# Binding a hydrophobic patch with an acidic edge

The site on the DUF5071 domain-containing protein from Lysinibacillus telephonicus posed two chemical problems at once. Its largely helical surface placed aromatic and aliphatic side chains, which favor burial, beside carboxylates, which are costly to strip of water without a polar partner. A 73-residue minibinder had to accommodate both.

Target sequence: MKYILRKQFEEKHMIEAEKILNHLTLTSDNAEPHLLQLFQLLKDGKISLTNQIAEVMLRFPTEITPFLFDVFGNLEESVDLKAACLQLLVPNVPFFVKIALEDELQRIANNPTEEEKGINLDKKAHEVLNGFI

Starting binder sequence: LRGFRRLLRSRGIGPRKAARIIARFFIRLGEINGEPYSEDEVVDYMLSVVPSISEDEAREIYRESAEYYRRRQ

A model of the two together, with the target as the first chain:
């Protein structure tokens, strides 16, 4: 029962995400409402940030910046989501977005939460900051 | 530059953070290109984009940003 309900939940939200991704892939028009839906699915833990999702999001580097502020600035946010963003999004954003994120990454690097420290997110943030031009 | 200005007007970025991003951007860009922007040039741009801050605030933010990168050196 538990595994069946969890699987159906994940499949429903992956289908929703695929529809959003198809729209964003076919056109840049009216992207913001679809991006906001995608951000909410990610923040609610209904979908995982995959390479496929990251590739689509990186086409909209300015529009995803507030999402990145929310993720890294929220102490209650999933550390798995923070780690995925740090791995898949942050290294591939333009220079001006990297500069904009410095405060949030410095906080994680220097003042991690216990959960963040538990997955070495502070060390990962240091490595990412050191790789900034 | 249009992406940069649009980012600075994003929801969730207050005036002081926008100014700090501007200062850091131009300090780093000047270092990378080997042609530093003067404090006056950066402050003038900060005030044109973020008119809600004072000149004194803009200079403070610029100087804090310059010191931030010196310490990371």
């Amino acid at each position: 029962m538990k595994y069946i309900l969890r699987k159906q939940f994940e499949e429903k939200h992956m289908i929703e995400a695929e529809k959003i991704l198809n729209h964003l892939t076919l056109t840049s028009d009216n992207a913001e409402p679809h991006l906001l839906q995608l951000f909410q699915l990610l923040k609610d833990g209904k979908i995982s940030l995959t390479n496929q999702i990251a590739e689509v999001m990186l086409r909209f580097p300015t529009e995803i910046t507030p999402f990145l502020f929310d993720v890294f600035g929220n102490l209650e946010e999933s550390v798995d989501l923070k780690a995925a963003c740090l791995q898949l999004l942050v290294p591939n954003v333009p220079f001006f977005v990297k500069i904009a994120l410095e405060d949030e990454l410095q906080r994680i690097a220097n003042n991690p939460t216990e959960e963040e420290k538990g997955i070495n997110l502070d060390k990962k943030a240091h490595e990412v900051l050191n790789g900034f031009i | 530059l249009r992406g940069f200005r649009r980012l600075l007007r994003s929801r969730g970025i207050g005036p002081r953070k926008a100014a700090r991003i501007i200062a850091r951007f131009f300090i780093r860009l000047g270092e990378i290109n080997g042609e530093p922007y003067s404090e006056d040039e950066v402050v003038d741009y900060m005030l044109s984009v973020v008119p809600s801050i004072s000149e004194d605030e803009a200079r403070e933010i610029y100087r804090e940003s310059a010191e931030y990168y010196r310490r990371r050196q």

Nothing here was measured: all structures, and all effects on binding, were computed.

On the target, F69, F95, F96, V97, I99 and A100 formed the hydrophobic patch, with E102, D103 and E104 along one edge and E63 on another. The binder approached with helix 1, the following loop, helix 2 and helix 4. Each trial made one or more replacements in the template, the best design up to that point.

## Helix 1 and the following loop

Trial 1 made the replacement G14T, and once it was introduced, the predicted interaction between binder and target strengthened. Neither glycine nor threonine at this loop position touched the target steadily, so the contacts did not explain the gain. Threonine may have limited the loop's flexibility. G14T was carried into the template.

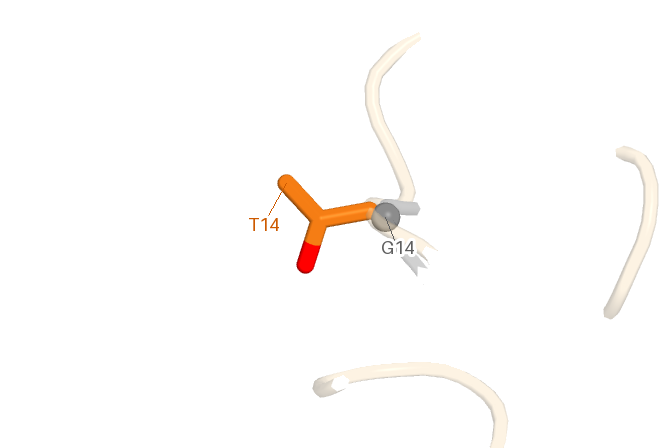
G14T, with no target residue near enough to draw; close-ups show the old side chain in gray, the new one in orange and target residues in blue. In every panel, a dashed line is a polar contact in that particular model; the text follows the consensus of the predictions, so the two can differ.

After L7E, in trial 2, the binder was predicted to hold the target far more loosely than the template did. L7, in helix 1, had nestled against the target's T65, F96, V97 and A100, whereas glutamate only grazed T62, T65 and P66. The binder shifted, making new contacts through helix 2 but losing those from K17 to the target's F69 and the hydrogen bond from Y68 to its Q106. A carboxylate was probably too costly to bury in leucine's place. L7 stayed.

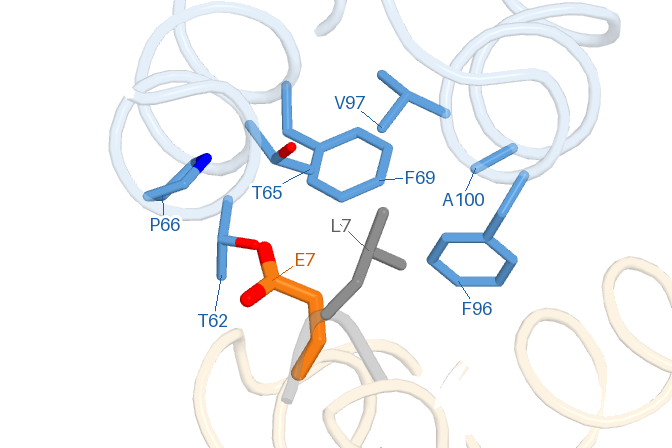
L7E with the target's T62, T65, P66, F69, F96, V97 and A100.

## Helices 2 and 4

With R24I+Y68F introduced in trial 3, the predicted affinity fell sharply. In the template, R24 of helix 2 formed salt bridges with the target's E102 and D103, while Y68 of helix 4 lay against its Q106 and hydrogen-bonded to it. The variant could not be placed on the target with confidence. Each replacement removed a polar group facing a polar surface, but their shares of the loss could not be separated. Neither was kept.

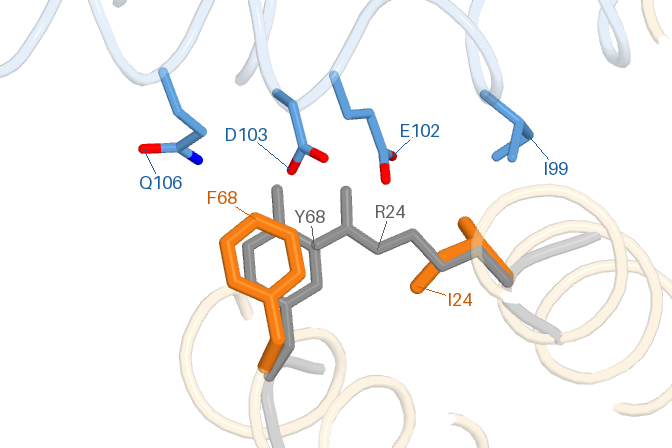
R24I+Y68F laid onto the template's pose, with the target's I99, E102, D103 and Q106.

Given F25Y+I32R, the variant of trial 4 was expected to fall short of the template in binding. Both helix 2 positions kept their partners, 25 against the target's F95 and F96, and 32 against F95. Elsewhere, binder L7 lost touch with V97 and A100, and K17 with the target's F69. Adding a hydroxyl and a charge beside aromatic rings may have unsettled the fit, though either replacement could have been responsible. The template was unchanged.

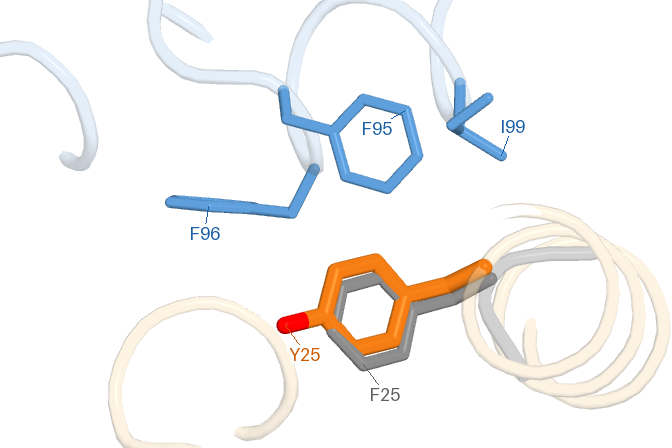
F25Y with the target's F95, F96 and I99.

Trial 5 tested I21L, and predicted affinity worsened greatly. I21, in helix 2, had rested on the target's A100, and leucine reached both A100 and I99. However, binder L7 left T65 and V97 for the target's F69, which binder I13 no longer touched. Leucine is as hydrophobic as isoleucine but branches one carbon farther out, so the likely cause was a change of shape that disturbed the neighboring packing. I21 was retained.

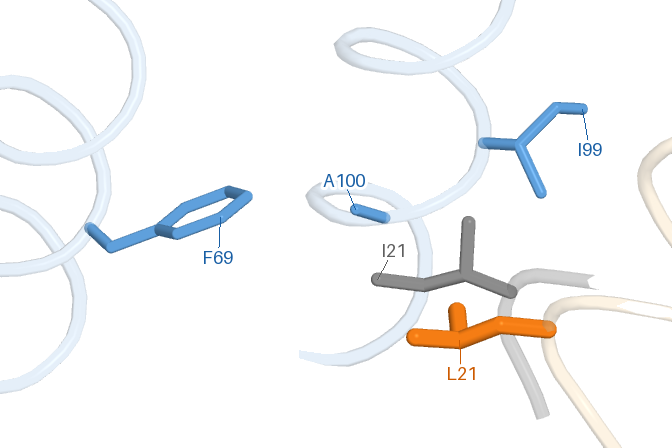
I21L with the target's F69, I99 and A100.

In the Y68W variant of trial 6, modelled recognition of the target was poorer than in the template. Tryptophan spread over the target's E102 and Q106 but lacked tyrosine's hydrogen bond to Q106. The larger ring apparently could not make up for a well-placed hydroxyl, and Y68 stayed.

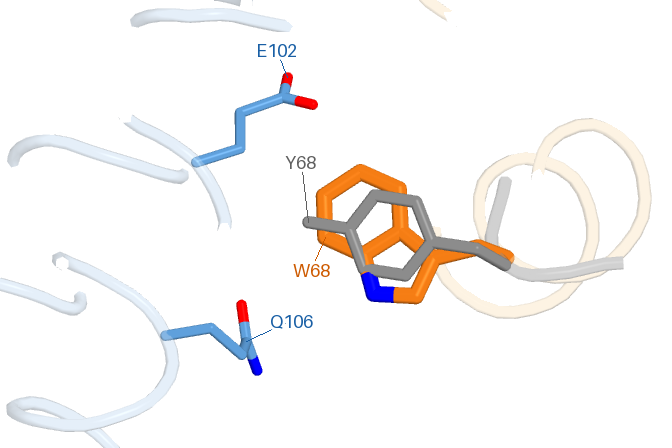
Y68W with the target's E102 and Q106.

Once R28E+Y68F was introduced in trial 7, the predicted interaction weakened drastically. R28, in helix 2, had lain along the target's F95, I99 and I133, and the variant had no reliable bound arrangement. Glutamate brought negative charge toward an acidic site, while phenylalanine again removed the hydroxyl that bonded to Q106. This trial alone could not apportion the loss, and both replacements were dropped.

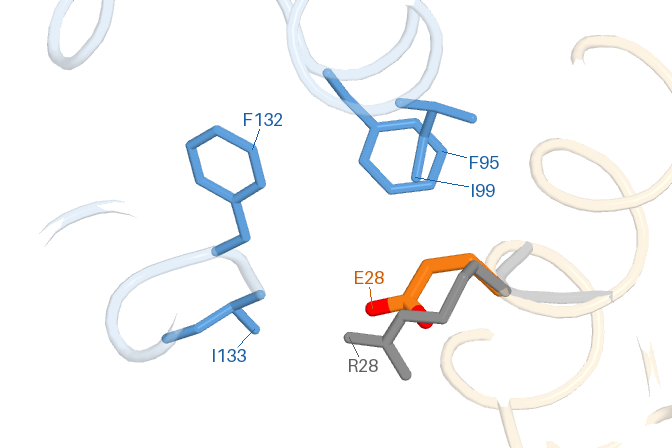
R28E laid onto the template's pose, with the target's F95, I99, F132 and I133.

After R24H, in trial 8, the binder's computed hold on the target was much looser than the template's. Arginine's salt bridges with the target's E102 and D103 gave way to a hydrogen bond with E102. Histidine is shorter and mostly uncharged at neutral pH, which suggested that these carboxylates needed a positive charge on a long side chain. R24 remained.

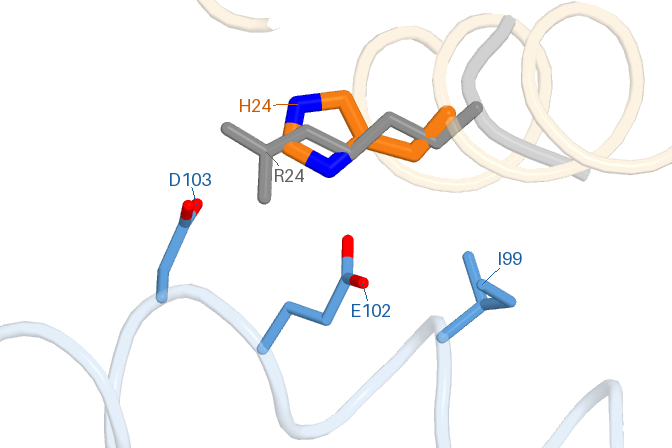
R24H with the target's I99, E102 and D103.

## The binder's side facing F69 and F96

With F4L+I13V introduced in trial 9, the predicted affinity rose. Position 4, in helix 1, still met the target's F96, and position 13, in the loop, still met its F69. Farther away, binder Y68 gained contact with E102. Slightly smaller hydrophobic side chains may have let the binder settle more comfortably, but neither replacement could be credited alone. Both joined G14T in the template.

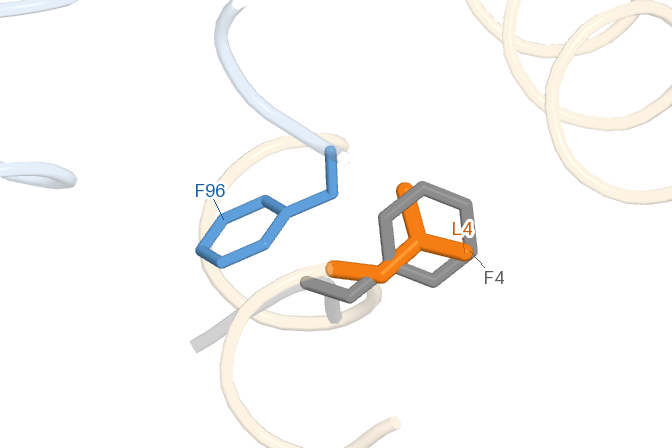
F4L with the target's F96.

Given S10G, the variant of trial 10 was expected to surpass the template in binding. S10, in the loop, had only brushed the target's P66 and F69, and glycine made no lasting contact. Binder Y68, however, gained a hydrogen bond to E102. The local contacts offered little explanation, although glycine can adopt backbone angles that strain other residues and may have eased the turn out of helix 1. S10G was carried forward.

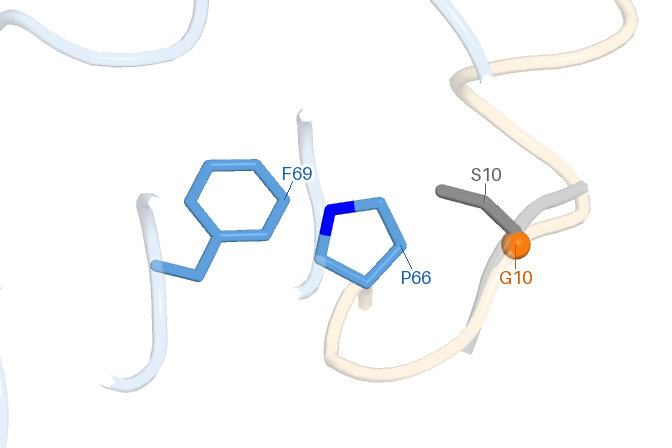
S10G with the target's P66 and F69.

## Around F95 and the acidic edge

Trial 11 tested L29E, and predicted affinity worsened. Leucine and glutamate alike barely reached the target's F95 from helix 2, but in the variant binder I32 lost its contact with the target's I133. A negative charge may have been unwelcome beside the hydrophobic patch, or leucine may have supported the binder's own packing. L29 was kept.

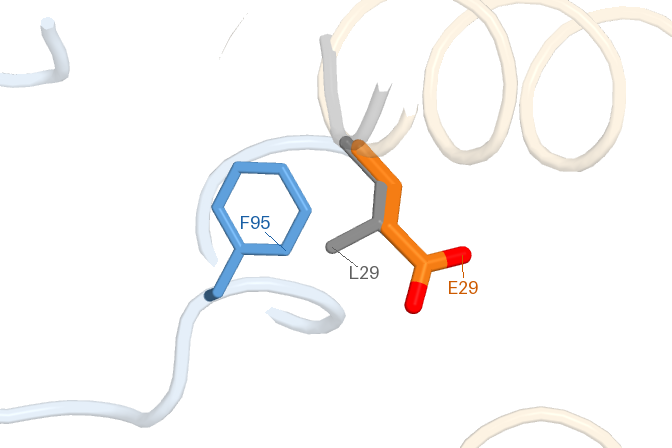
L29E with the target's F95.

In the R24Y variant of trial 12, predicted recognition of the target was poorer than in the template. Tyrosine lay against the target's E102 and D103 and hydrogen-bonded to D103, but could form no salt bridge. Binder R11 gained a salt bridge with the target's E32, and R28 a hydrogen bond to the backbone of F132, while binder Y69 lost its hydrogen bond to E102. As with histidine, a polar ring seemed an inadequate substitute for a positive charge. R24 stayed.

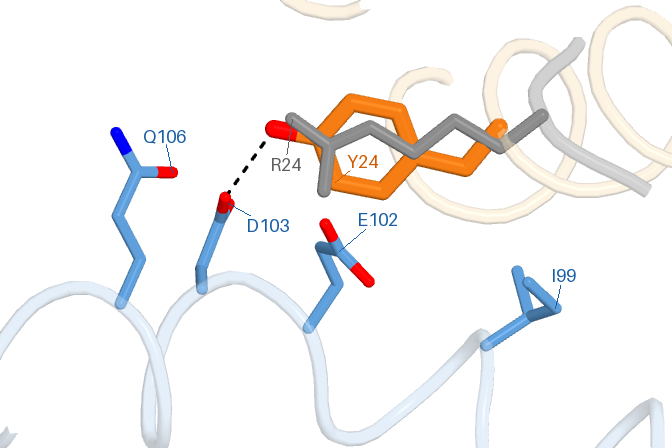
R24Y with the target's I99, E102, D103 and Q106.

Once R28E was introduced by itself, in trial 13, the predicted interaction weakened severely. Arginine had stretched across the target's F95 and I99, and with glutamate no dependable complex emerged. R28E was thus enough to produce the kind of loss seen in trial 7, without Y68F. Glutamate offers less hydrocarbon for packing and was probably repelled by the nearby acidic edge. It was not adopted.

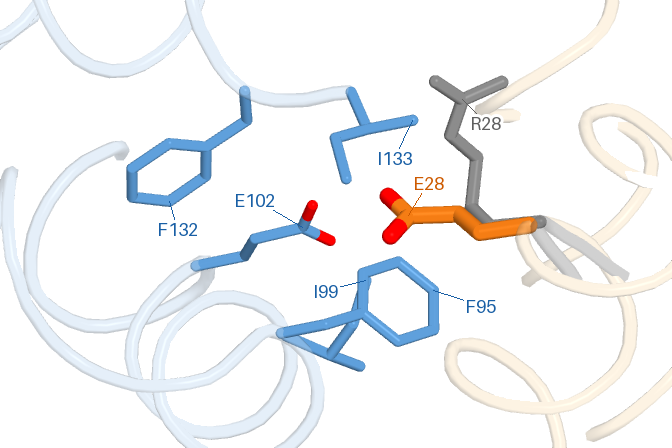
R28E laid onto the template's pose, with the target's F95, I99, E102, F132 and I133.

After R28K, in trial 14, the binder was predicted to hold the target about as tightly as the template did. Lysine kept the contacts with the target's F95 and I99 and added a hydrogen bond to the backbone of I133, while binder Y68 lost its hydrogen bond to E102. Set beside R28E, this suggested that a long hydrocarbon stem with a positive tip mattered more than arginine's particular head group. With no gain, the template kept R28.

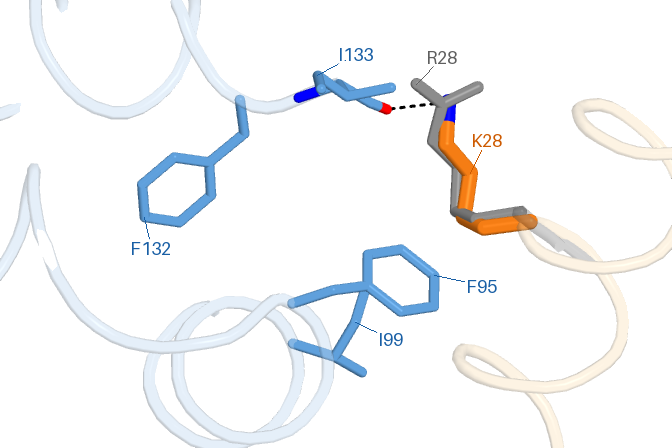
R28K with the target's F95, I99, F132 and I133.

With Y69F introduced in trial 15, the computed affinity fell. Binder Y69, in helix 4, had rested against the target's E102 and hydrogen-bonded to it, whereas phenylalanine scarcely touched that residue. Since the two side chains differ only by a hydroxyl, that group probably held the ring against the carboxylate. Y69 was retained.

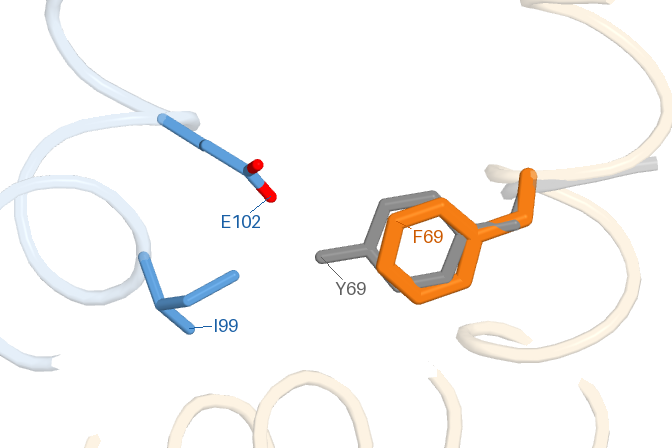
The binder's Y69F with the target's I99 and E102.

Given L4F+R24I, the variant of trial 16 was expected to fall far short of the template in binding. Position 4 still touched the target's F96, but I24 met F95 and I99 in place of arginine's salt bridges with E102 and D103. Binder R20 switched its salt bridge from D103 to E102, and although K17 and I21 gained contacts, L7 lost T65 and F25 lost F96. The result fitted the other losses of charge at position 24, but L4F may also have contributed. Neither was kept.

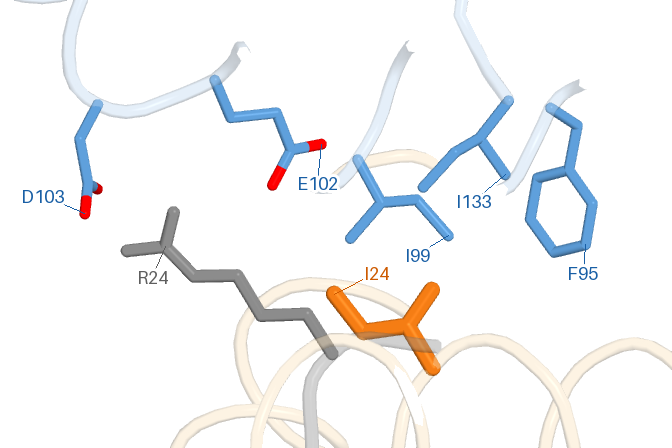
R24I with the target's F95, I99, E102, D103 and I133.

## The whole interface

The best design was the template reached in trial 10, carrying F4L+S10G+I13V+G14T. It was predicted to bind far better than the starting binder, with a confidently modelled interface.

Final binder sequence: LRGLRRLLRGRGVTPRKAARIIARFFIRLGEINGEPYSEDEVVDYMLSVVPSISEDEAREIYRESAEYYRRRQ

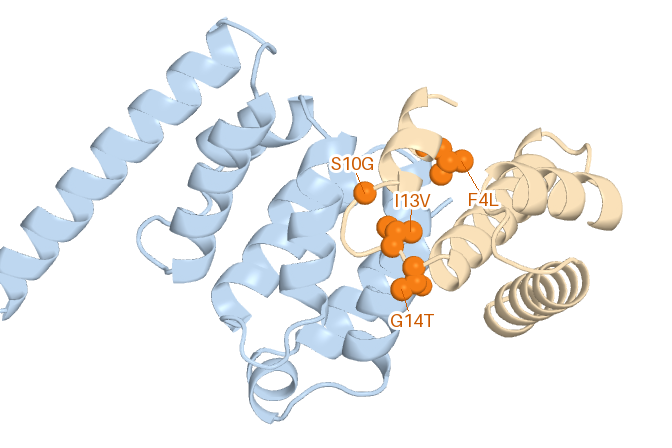
The final complex, with the target in pale blue, the binder in pale orange and side chains that differ from the start as orange spheres.

The predictions favored a closely fitted hydrophobic center. Binder L7 sat against the target's T65, F96, V97 and A100, I21 against A100, and F25 and I32 against F95, with L4 and V13 covering F96 and F69. The gains came from helix 1 and its loop: smaller hydrophobic residues at 4 and 13 together, glycine at 10 and threonine at 14.

Around that center, they favored positive charges and hydroxyls: arginine at 24 for the target's E102 and D103, arginine or lysine at 28 across F95 and I99, and tyrosines at 68 and 69 for Q106 and E102. Binder R6, K17, R20 and R72 also formed salt bridges, though none was varied. The predictions argued against glutamate at 7, 28 or 29, an uncharged residue at 24, leucine at 21, the F25Y+I32R pair, and giving up the tyrosine hydroxyls that faced the acidic edge.